# Fitting a minibinder to adenylate kinase

How can a small helical protein grip a surface where exposed hydrophobic side chains lie among charges of both signs? Covering the former can be favorable, but burying a charge without a partner is costly. This is the problem that a site on adenylate kinase from flowering plants (Mesangiospermae) poses for a 67-residue minibinder.

Target sequence: MMMICSSGGSTRGSANLPNKHPCTTLSSKSLQSSQFSSLHFFSTTSLPCLRITSSPKLTTDSLKVAASAKPSPLRVIIAGAPASGKGTQCQLITQKYGLVHIAAGDLLRAEVAEGSENGKQAKEYMEKGLLVPDDIVVMMVRDRLSQPDSQQNGWLLDGYPRSSSQATALKKFGFHPNVFILLEVSDDIVVERVVGRRLDPVTGKIYHLKYSPPETEEIAARLTQRFDDTVDRVKLRLRTHRQNVDAVLSMYEDITIKVNGNVSKEDVFAQINNALTKLLD

Starting binder: MSESEIEEQAREFLDLFFSKGGDQEELVRQFRRYSPEVRERIFSVLEQNFPDLDEAQNLLSVLRALQ

The predicted pose of the binder on its target:
């Protein structure tokens, strides 16, 4: 469990989990850091205000007479399989280029937590055990992309679109990416990264039996594996991912950059950075 | 158990999951009180609607292990 904090028992233990309490998101412990204090505040404050103040400026010189134009901000879609390192790359991209990171899954959770109109509708479907309809997700993404920070600073869209109908909707609303980054990692590496993954139900920490093993036998004895981290289930998730990507790539073929994700995170980012700097020319 | 009762208990769990500062210990305590039908509804929601949210998938793994 997590984040935090109890030592476990067996996988079936009632480990109740314990704890947490201070932290939430945060850091601070956790979780959620400080509990009440503000996950909304942190999210909101760090995104819009800072990005607005960092907007690029127009240059003027004699070449402006020759038809120079205001550069458009970067507008990026990124796709990658489970365990491809996409999250790390999203962090590096947004830090370097100041893009607004829009992860569709986080947006759904945040909208429901805020009780927005779209969030209230989504929650009704969830209570009934239903998948939230695309229309609601599309509207959440549209509304977030329309915010001044995204429009001024550029955006990185992560986890959306996942179907041709979602890509069509994005185009109908006038959101046109400059580049579609496809982070490619071989199936064998994805399988190894996922099936070796373990969760400490007490602390919430994620281990990998090969790459970041537990520090003690006590921790090792209480680790659990996600139900869908078995080899067969990982392969099914990889097929679903490839089908989703195939459905979307036909709509963005002329702007797709395939990135070799089988190398270090620094070398992955170097490939992405090279592609993005070309677009800024 | 009626569908409306399942929905009501699932809503109760989801309210806690979405609340700021939702405590995993409290989520587990609530989950233990639910019937198998409500537990399956919760699994379905977390799996279907949040496949790319690690917090949700980690919680799902903890809850499945309680069975």
């Amino acid at each position: 469990m997590m984040m935090i904090c109890s030592s476990g028992g067996s996988t079936r233990g009632s480990a109740n989990l314990p704890n947490k309490h201070p932290c939430t998101t945060l850091s601070s412990k956790s979780l959620q850091s400080s509990q009440f204090s503000s996950l909304h505040f942190f999210s909101t404050t760090s995104l819009p205000c800072l990005r607005i103040t960092s907007s690029p400026k127009l240059t003027t010189d004699s070449l402006k007479v020759a038809a120079s134009a205001k550069p458009s901000p970067l507008r990026v879609i990124i796709a990658g399989a489970p365990a491809s390192g996409k999250g790390t790359q999203c962090q590096l991209i947004t830090q370097k280029y100041g893009l607004v990171h829009i992860a569709a899954g986080d947006l759904l959770r945040a909208e429901v937590a805020e009780g927005s109109e779209n969030g209230k509708q989504a929650k009704e479907y969830m209570e009934k055990g239903l998948l939230v309809p695309d229309d609601i997700v599309v509207m959440m993404v549209r509304d977030r992309l329309s915010q001044p920070d995204s429009q001024q600073n550029g955006w990185l869209l992560d986890g959306y679109p996942r179907s041709s109908s979602q890509a069509t909707a994005l185009k109908k609303f006038g959101f046109h990416p400059n580049v579609f980054i496809l982070l490619e990692v071989s199936d064998d590496i994805v399988v190894e990264r996922v099936v070796g993954r373990r969760l400490d139900p007490v602390t919430g920490k994620i281990y990998h039996l090969k790459y970041s093993p537990p520090e003690t036998e006590e921790i090792a004895a209480r680790l659990t594996q996600r139900f869908d981290d078995t080899v067969d289930r990982v392969k099914l998730r990889l097929r679903t991912h490839r089908q989703n990507v195939d459905a979307v790539l036909s709509m963005y073929e002329d702007i797709t950059i395939k990135v070799n994700g089988n190398v270090s995170k620094e070398d992955v980012f170097a490939q992405i950075n090279n592609a993005l700097t070309k677009l800024l020319d | 158990m009626s569908e409306s009762e399942i929905e009501e208990q699932a809503r109760e769990f989801l309210d806690l999951f979405f609340s700021k500062g939702g405590d995993q210990e409290e989520l587990v305590r609530q989950f233990r009180r639910y019937s198998p039908e409500v537990r399956e509804r919760i699994f379905s929601v977390l799996e279907q609607n949040f496949p790319d949210l690690d917090e949700a998938q980690n919680l799902l793994s903890v809850l499945r292990a309680l069975q």

All structures and binding outcomes here are computed predictions, untested by experiment. Each candidate is made from the baseline, the best design so far, and compared with it.

## 1. L53D

The binder's loop residue L53 rests against target D106 and R109. Would L53D disrupt binding?

Yes, predicted binding is severely disrupted, and L53 stays. The candidate has no reliable pose, so lost packing and repulsion from target D106 are only possible explanations in this background.

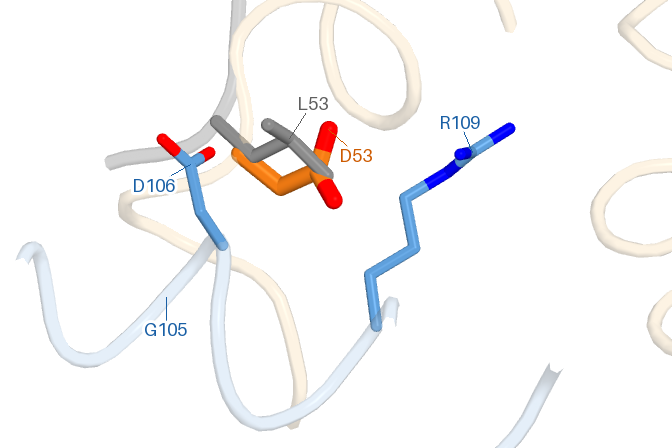
L53D is overlaid on the earlier pose, with the old side chain gray, the new one orange, and target G105, D106 and R109 blue. In every panel, a dashed line is a polar contact in that particular model; the discussion ignores those that don't recur across predictions.

## 2. Q48L

In binder helix 3, Q48 hydrogen-bonds to the backbone of target G129. Is the Q48L candidate going to bind worse?

No, it is predicted to bind far better and becomes the baseline. L48 only grazes target G129, L130 and L131, and binder R41 loses its hydrogen bond to the target's K128 backbone. Leucine may suit this hydrophobic loop, but such light contacts hardly explain so large a gain.

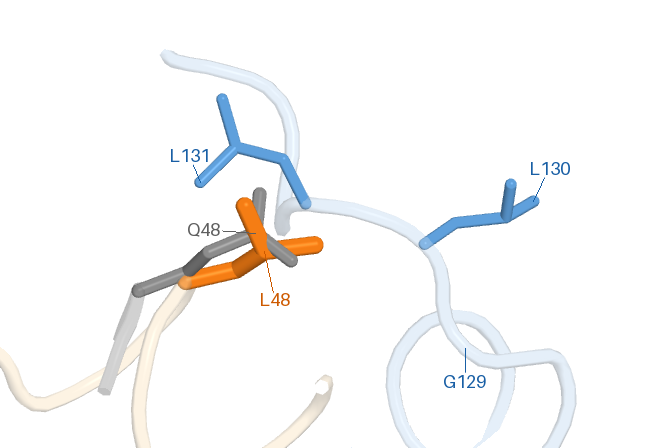
Q48L is shown beside target G129, L130 and L131.

## 3. E47K

E47, also in binder helix 3, just brushes target F227. Does E47K push affinity up or down?

Neither direction, the prediction suggests, so the baseline stands. K47 makes no lasting target contact, which probably explains why reversing the charge matters little.

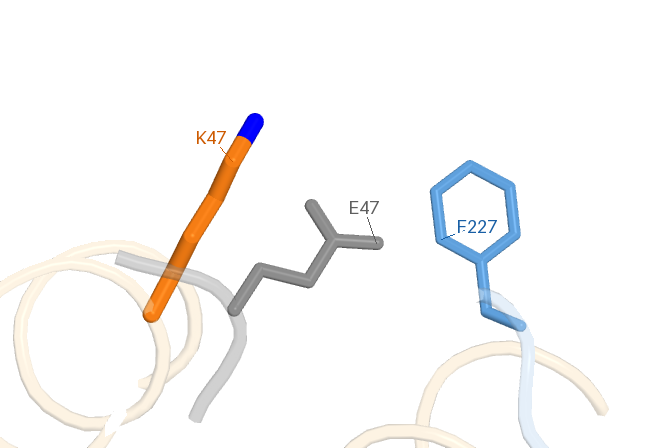
E47K is shown with target F227.

## 4. Q24F

Q24 in binder helix 2 hydrogen-bonds to the backbone of target P201. Is binding lost with Q24F?

No, predicted binding improves, and F24 is carried forward. The ring lies along target P201, V202, T203 and G204, while the pose shifts and binder R64 leaves target F227. Broad packing on this turn seems worth more than the hydrogen bond.

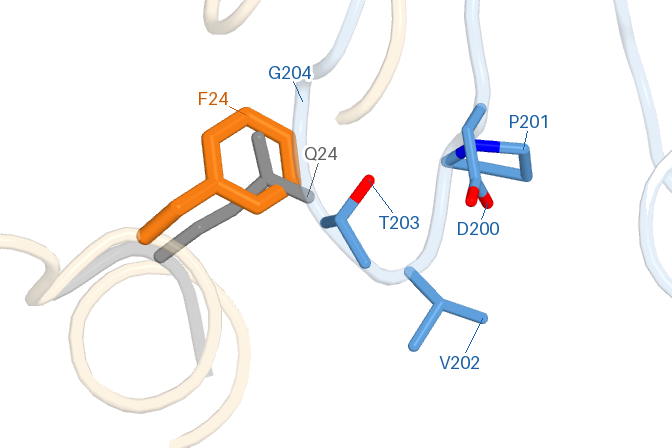
Q24F is shown with the target stretch from D200 to G204.

## 5. Q57R

Q57 in binder helix 4 lightly touches target R226 and F227. True or false: would the Q57R candidate outperform the baseline?

False, the two are predicted to tie, and Q57 stays. In a shifted pose, R57 packs against both residues and forms a salt bridge with target D228. It also approaches the target's positive R226 and R237, so attraction and repulsion may cancel.

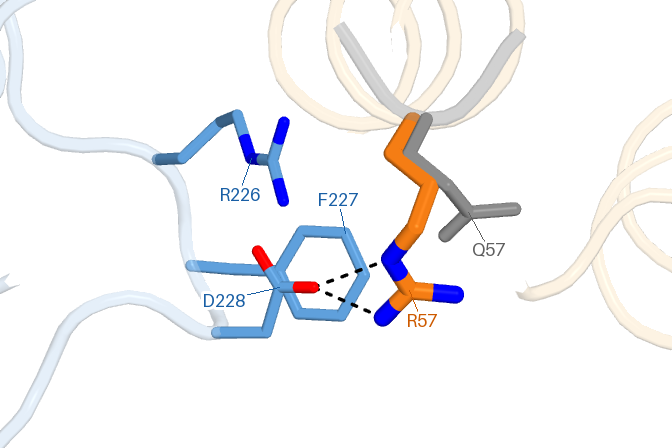
Q57R is shown near target R226, F227 and D228.

## 6. R11N

R11 in binder helix 1 lies against target E127 and forms a salt bridge with it. Is binding diminished in the R11N candidate?

Yes, predicted binding is diminished, so R11 remains. N11 still touches target E127 and hydrogen-bonds to it, but the pose moves: binder L14 loses target M126 and E127, and binder F24 loses target V202. The long, charged arginine probably helps hold helix 1 in place.

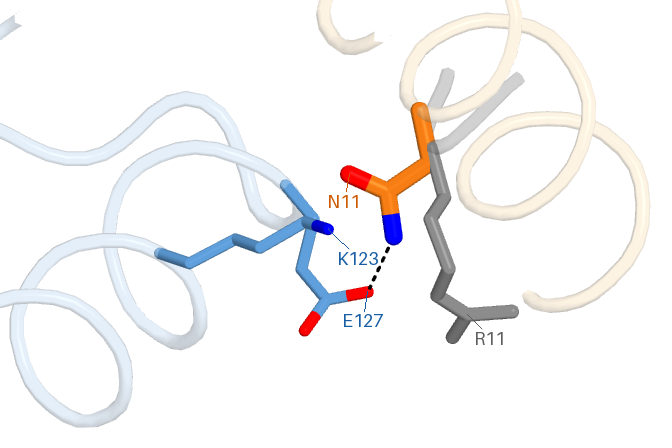
R11N is shown with target K123 and E127.

## 7. E7R

E7 in binder helix 1 leans on target K128. Would E7R disrupt binding?

No, modelled binding looks undisturbed, and the baseline is unchanged. R7 still packs against target K128 despite their like charges, while the pose shifts and binder L14 loses target E127. Charge appears to matter little at this position.

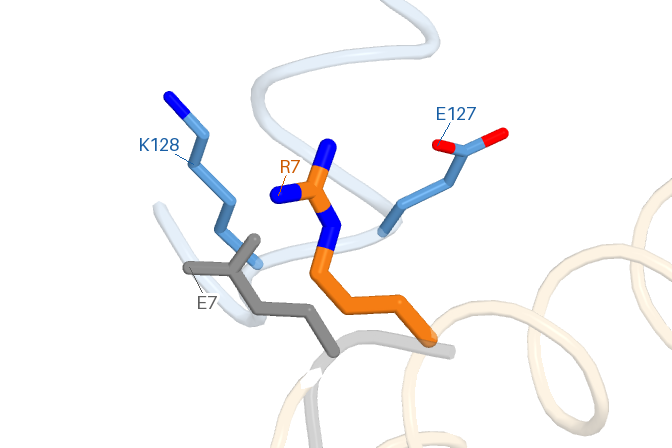
E7R is shown beside target E127 and K128.

## 8. F24S

Binder F24 covers the target turn from P201 to G204. Is the F24S candidate going to bind worse?

Yes, far worse by prediction, and F24 is kept. Serine finds no stable target contact, although binder Q57 now packs against target R226. Alongside the glutamine result, this suggests that position 24 needs enough reach and surface to cover the turn.

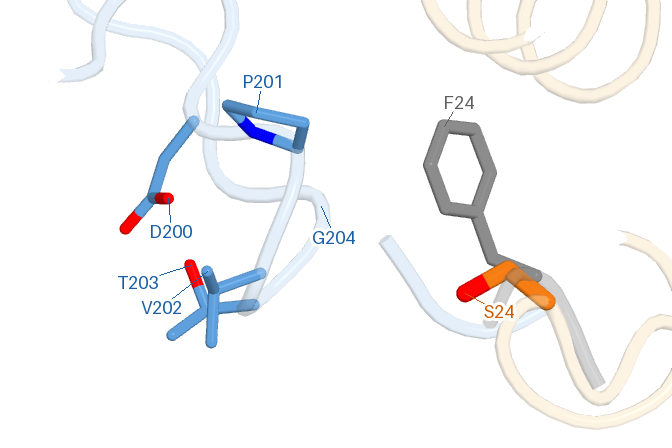
F24S is shown with target residues D200 through G204.

## 9. F50W/D54E/S61W

The binder's loop residue F50 nestles against target L108, R109 and M126. In binder helix 4, D54 forms a salt bridge with target R226, and S61 touches target R226 and F227. Does F50W/D54E/S61W push affinity up or down?

Down, and steeply, in the prediction, so none is kept. W50 retains its neighbors and adds packing and a backbone hydrogen bond at target G105. E54 loses the salt bridge and merely skims target R197. W61 spreads over target R197 to L199, I206 and T224 to R226, hydrogen-bonding to T224.

The pose shifts, and binder N58 loses target L199 and R226. The bulky rings may displace the binder despite their added contacts, but no single substitution can be blamed.

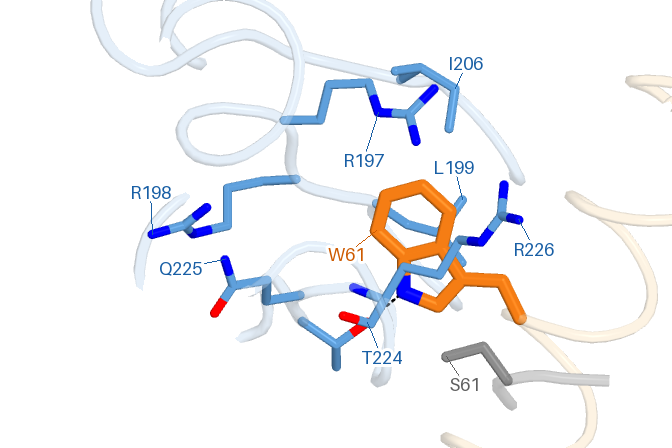
S61W is shown among target R197 to L199, I206 and T224 to R226.

## 10. F50S

Binder F50 still occupies the patch formed by target L108, R109 and M126. Is binding lost with F50S?

Yes, predicted binding declines sharply, and F50 stays. No dependable pose emerges. A small polar serine probably cannot replace the ring as a hydrophobic anchor.

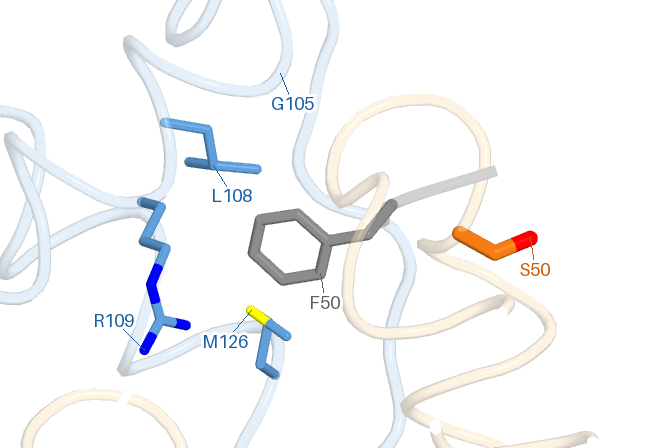
F50S is shown with target G105, L108, R109 and M126.

## 11. F18I

F18 in binder helix 1 contacts target R109, V112, A113 and M126. Is it true or false that the F18I candidate would outperform the baseline?

True, it is expected to bind better, and it becomes the baseline. I18 keeps these contacts except M126. As the pose shifts, binder S44 and L48 settle against target G129 and L130, respectively, while binder L14 loses target E127 and binder E7 nears that residue's like charge. The smaller hydrophobic side chain may let helix 3 seat more closely.

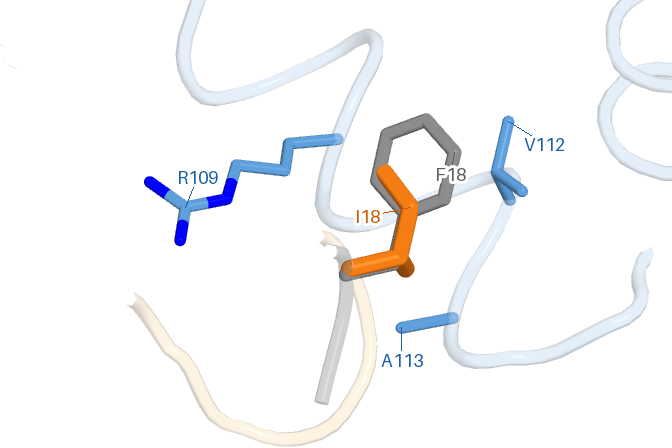
F18I is shown beside target R109, V112 and A113, with the old binder overlaid on the new pose.

## 12. L14Y/S19W/K20L

In binder helix 1, L14 packs against target M126, while S19 and K20 have no persistent target contact. Is binding diminished in the L14Y/S19W/K20L candidate?

Yes, predicted binding is greatly diminished, and the baseline holds. The candidate cannot be placed with confidence. Tyrosine might crowd target M126, but its effect cannot be separated from the others.

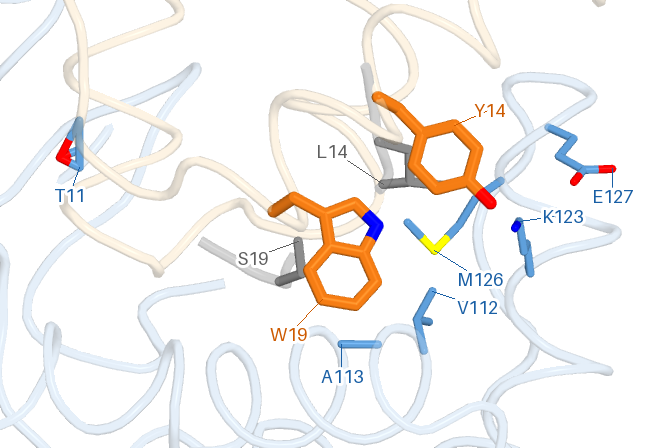
L14Y and S19W are shown with target residues including V112, A113, K123, M126 and E127.

## 13. D15H/F17S/Q57V

In binder helix 1, D15 forms a salt bridge with target K123 and F17 rests on target R109. Binder Q57 grazes target R226. Would D15H/F17S/Q57V disrupt binding?

Yes, computed binding is badly disrupted, and all three are dropped. There is no trustworthy pose to inspect. Removing both a charge pair and aromatic packing from helix 1 is a plausible cause, though the individual effects are unknown.

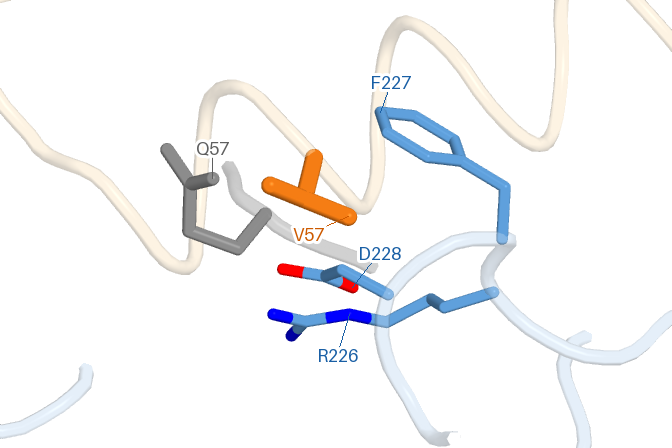
Q57V is shown near target R226, F227 and D228.

## 14. E55Q

E55 in binder helix 4 forms a salt bridge with target R109. Is the E55Q candidate going to bind worse?

No, it is predicted to bind about equally, and E55 remains. Q55 hydrogen-bonds to target R109, while the pose shifts and binder L48 loses target L130. A neutral polar partner seems sufficient here.

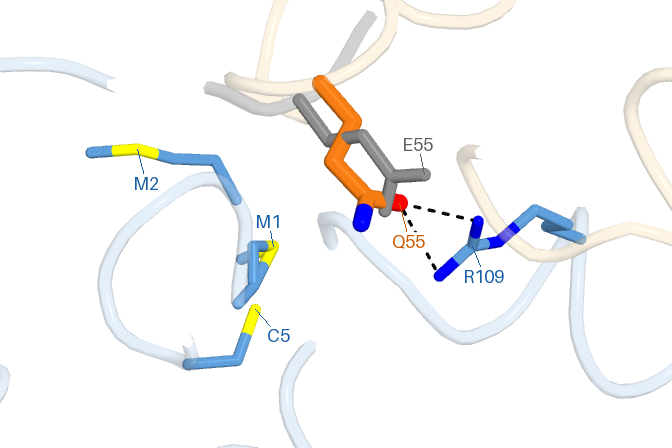
E55Q is shown with target R109, along with M1, M2 and C5.

## 15. A10I/L53D/S61D

A10 in binder helix 1 scarcely reaches target E127, and binder L53 lies against target R109. Binder S61 touches target R226 and hydrogen-bonds to the target's F227 backbone. Does A10I/L53D/S61D push affinity up or down?

Up, according to the prediction, and all three are kept. I10 packs against target E127. D53 touches target G105 and forms a salt bridge with R109, while D61 forms salt bridges with target R197 and R226. These pairings may outweigh repulsion from the target's nearby D106 and D229.

The pose shifts too: among other changes, binder L48 gains target L131, and binder D54 loses its bridge to target R226. L53D alone is very harmful in the starting design, so its effect probably depends on the surrounding sequence and pose. No one substitution can take the credit.

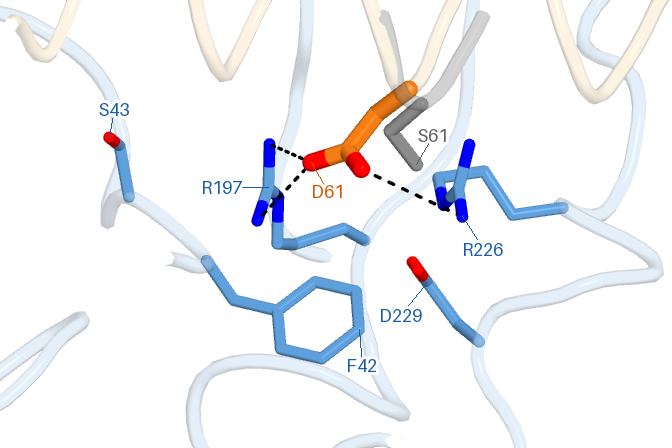
S61D is shown with target residues including R197, R226 and D229, with the old binder overlaid on the new pose.

## What does this target want from a binder?

The best design carries A10I/F18I/Q24F/Q48L/L53D/S61D. It has a confidently modelled interface and is predicted to bind far better than the start.

Final binder: MSESEIEEQIREFLDLFISKGGDFEELVRQFRRYSPEVRERIFSVLELNFPDDDEAQNLLDVLRALQ

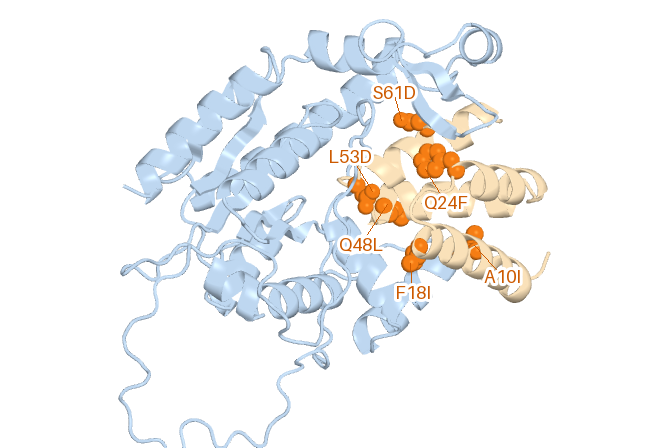
The final complex shows the target in pale blue and the binder in pale orange, with substituted side chains as orange spheres.

The predictions favor a hydrophobic center with carefully sized side chains: binder F50 against target L108, R109 and M126, binder I18 against target V112 and A113, and binder L48 beside target L131. They also favor phenylalanine at binder position 24, although its final packing is limited to target G204.

Around that center, they favor complementary charges, most clearly binder R11 with target E127. The final design also pairs binder D15 with target K123, D53 with target R109, and D61 with target R197 and R226, though their separate benefits are unproven. The single substitutions tried at binder positions 7, 47, 55 and 57 make little difference.

The predictions argue against small polar residues at binder positions 24 and 50, and against removing the charge at 11. More tentatively, they discourage adding several bulky residues at once or stripping binder D15 and F17 together. An aspartate at binder position 53 needs checking in each new background.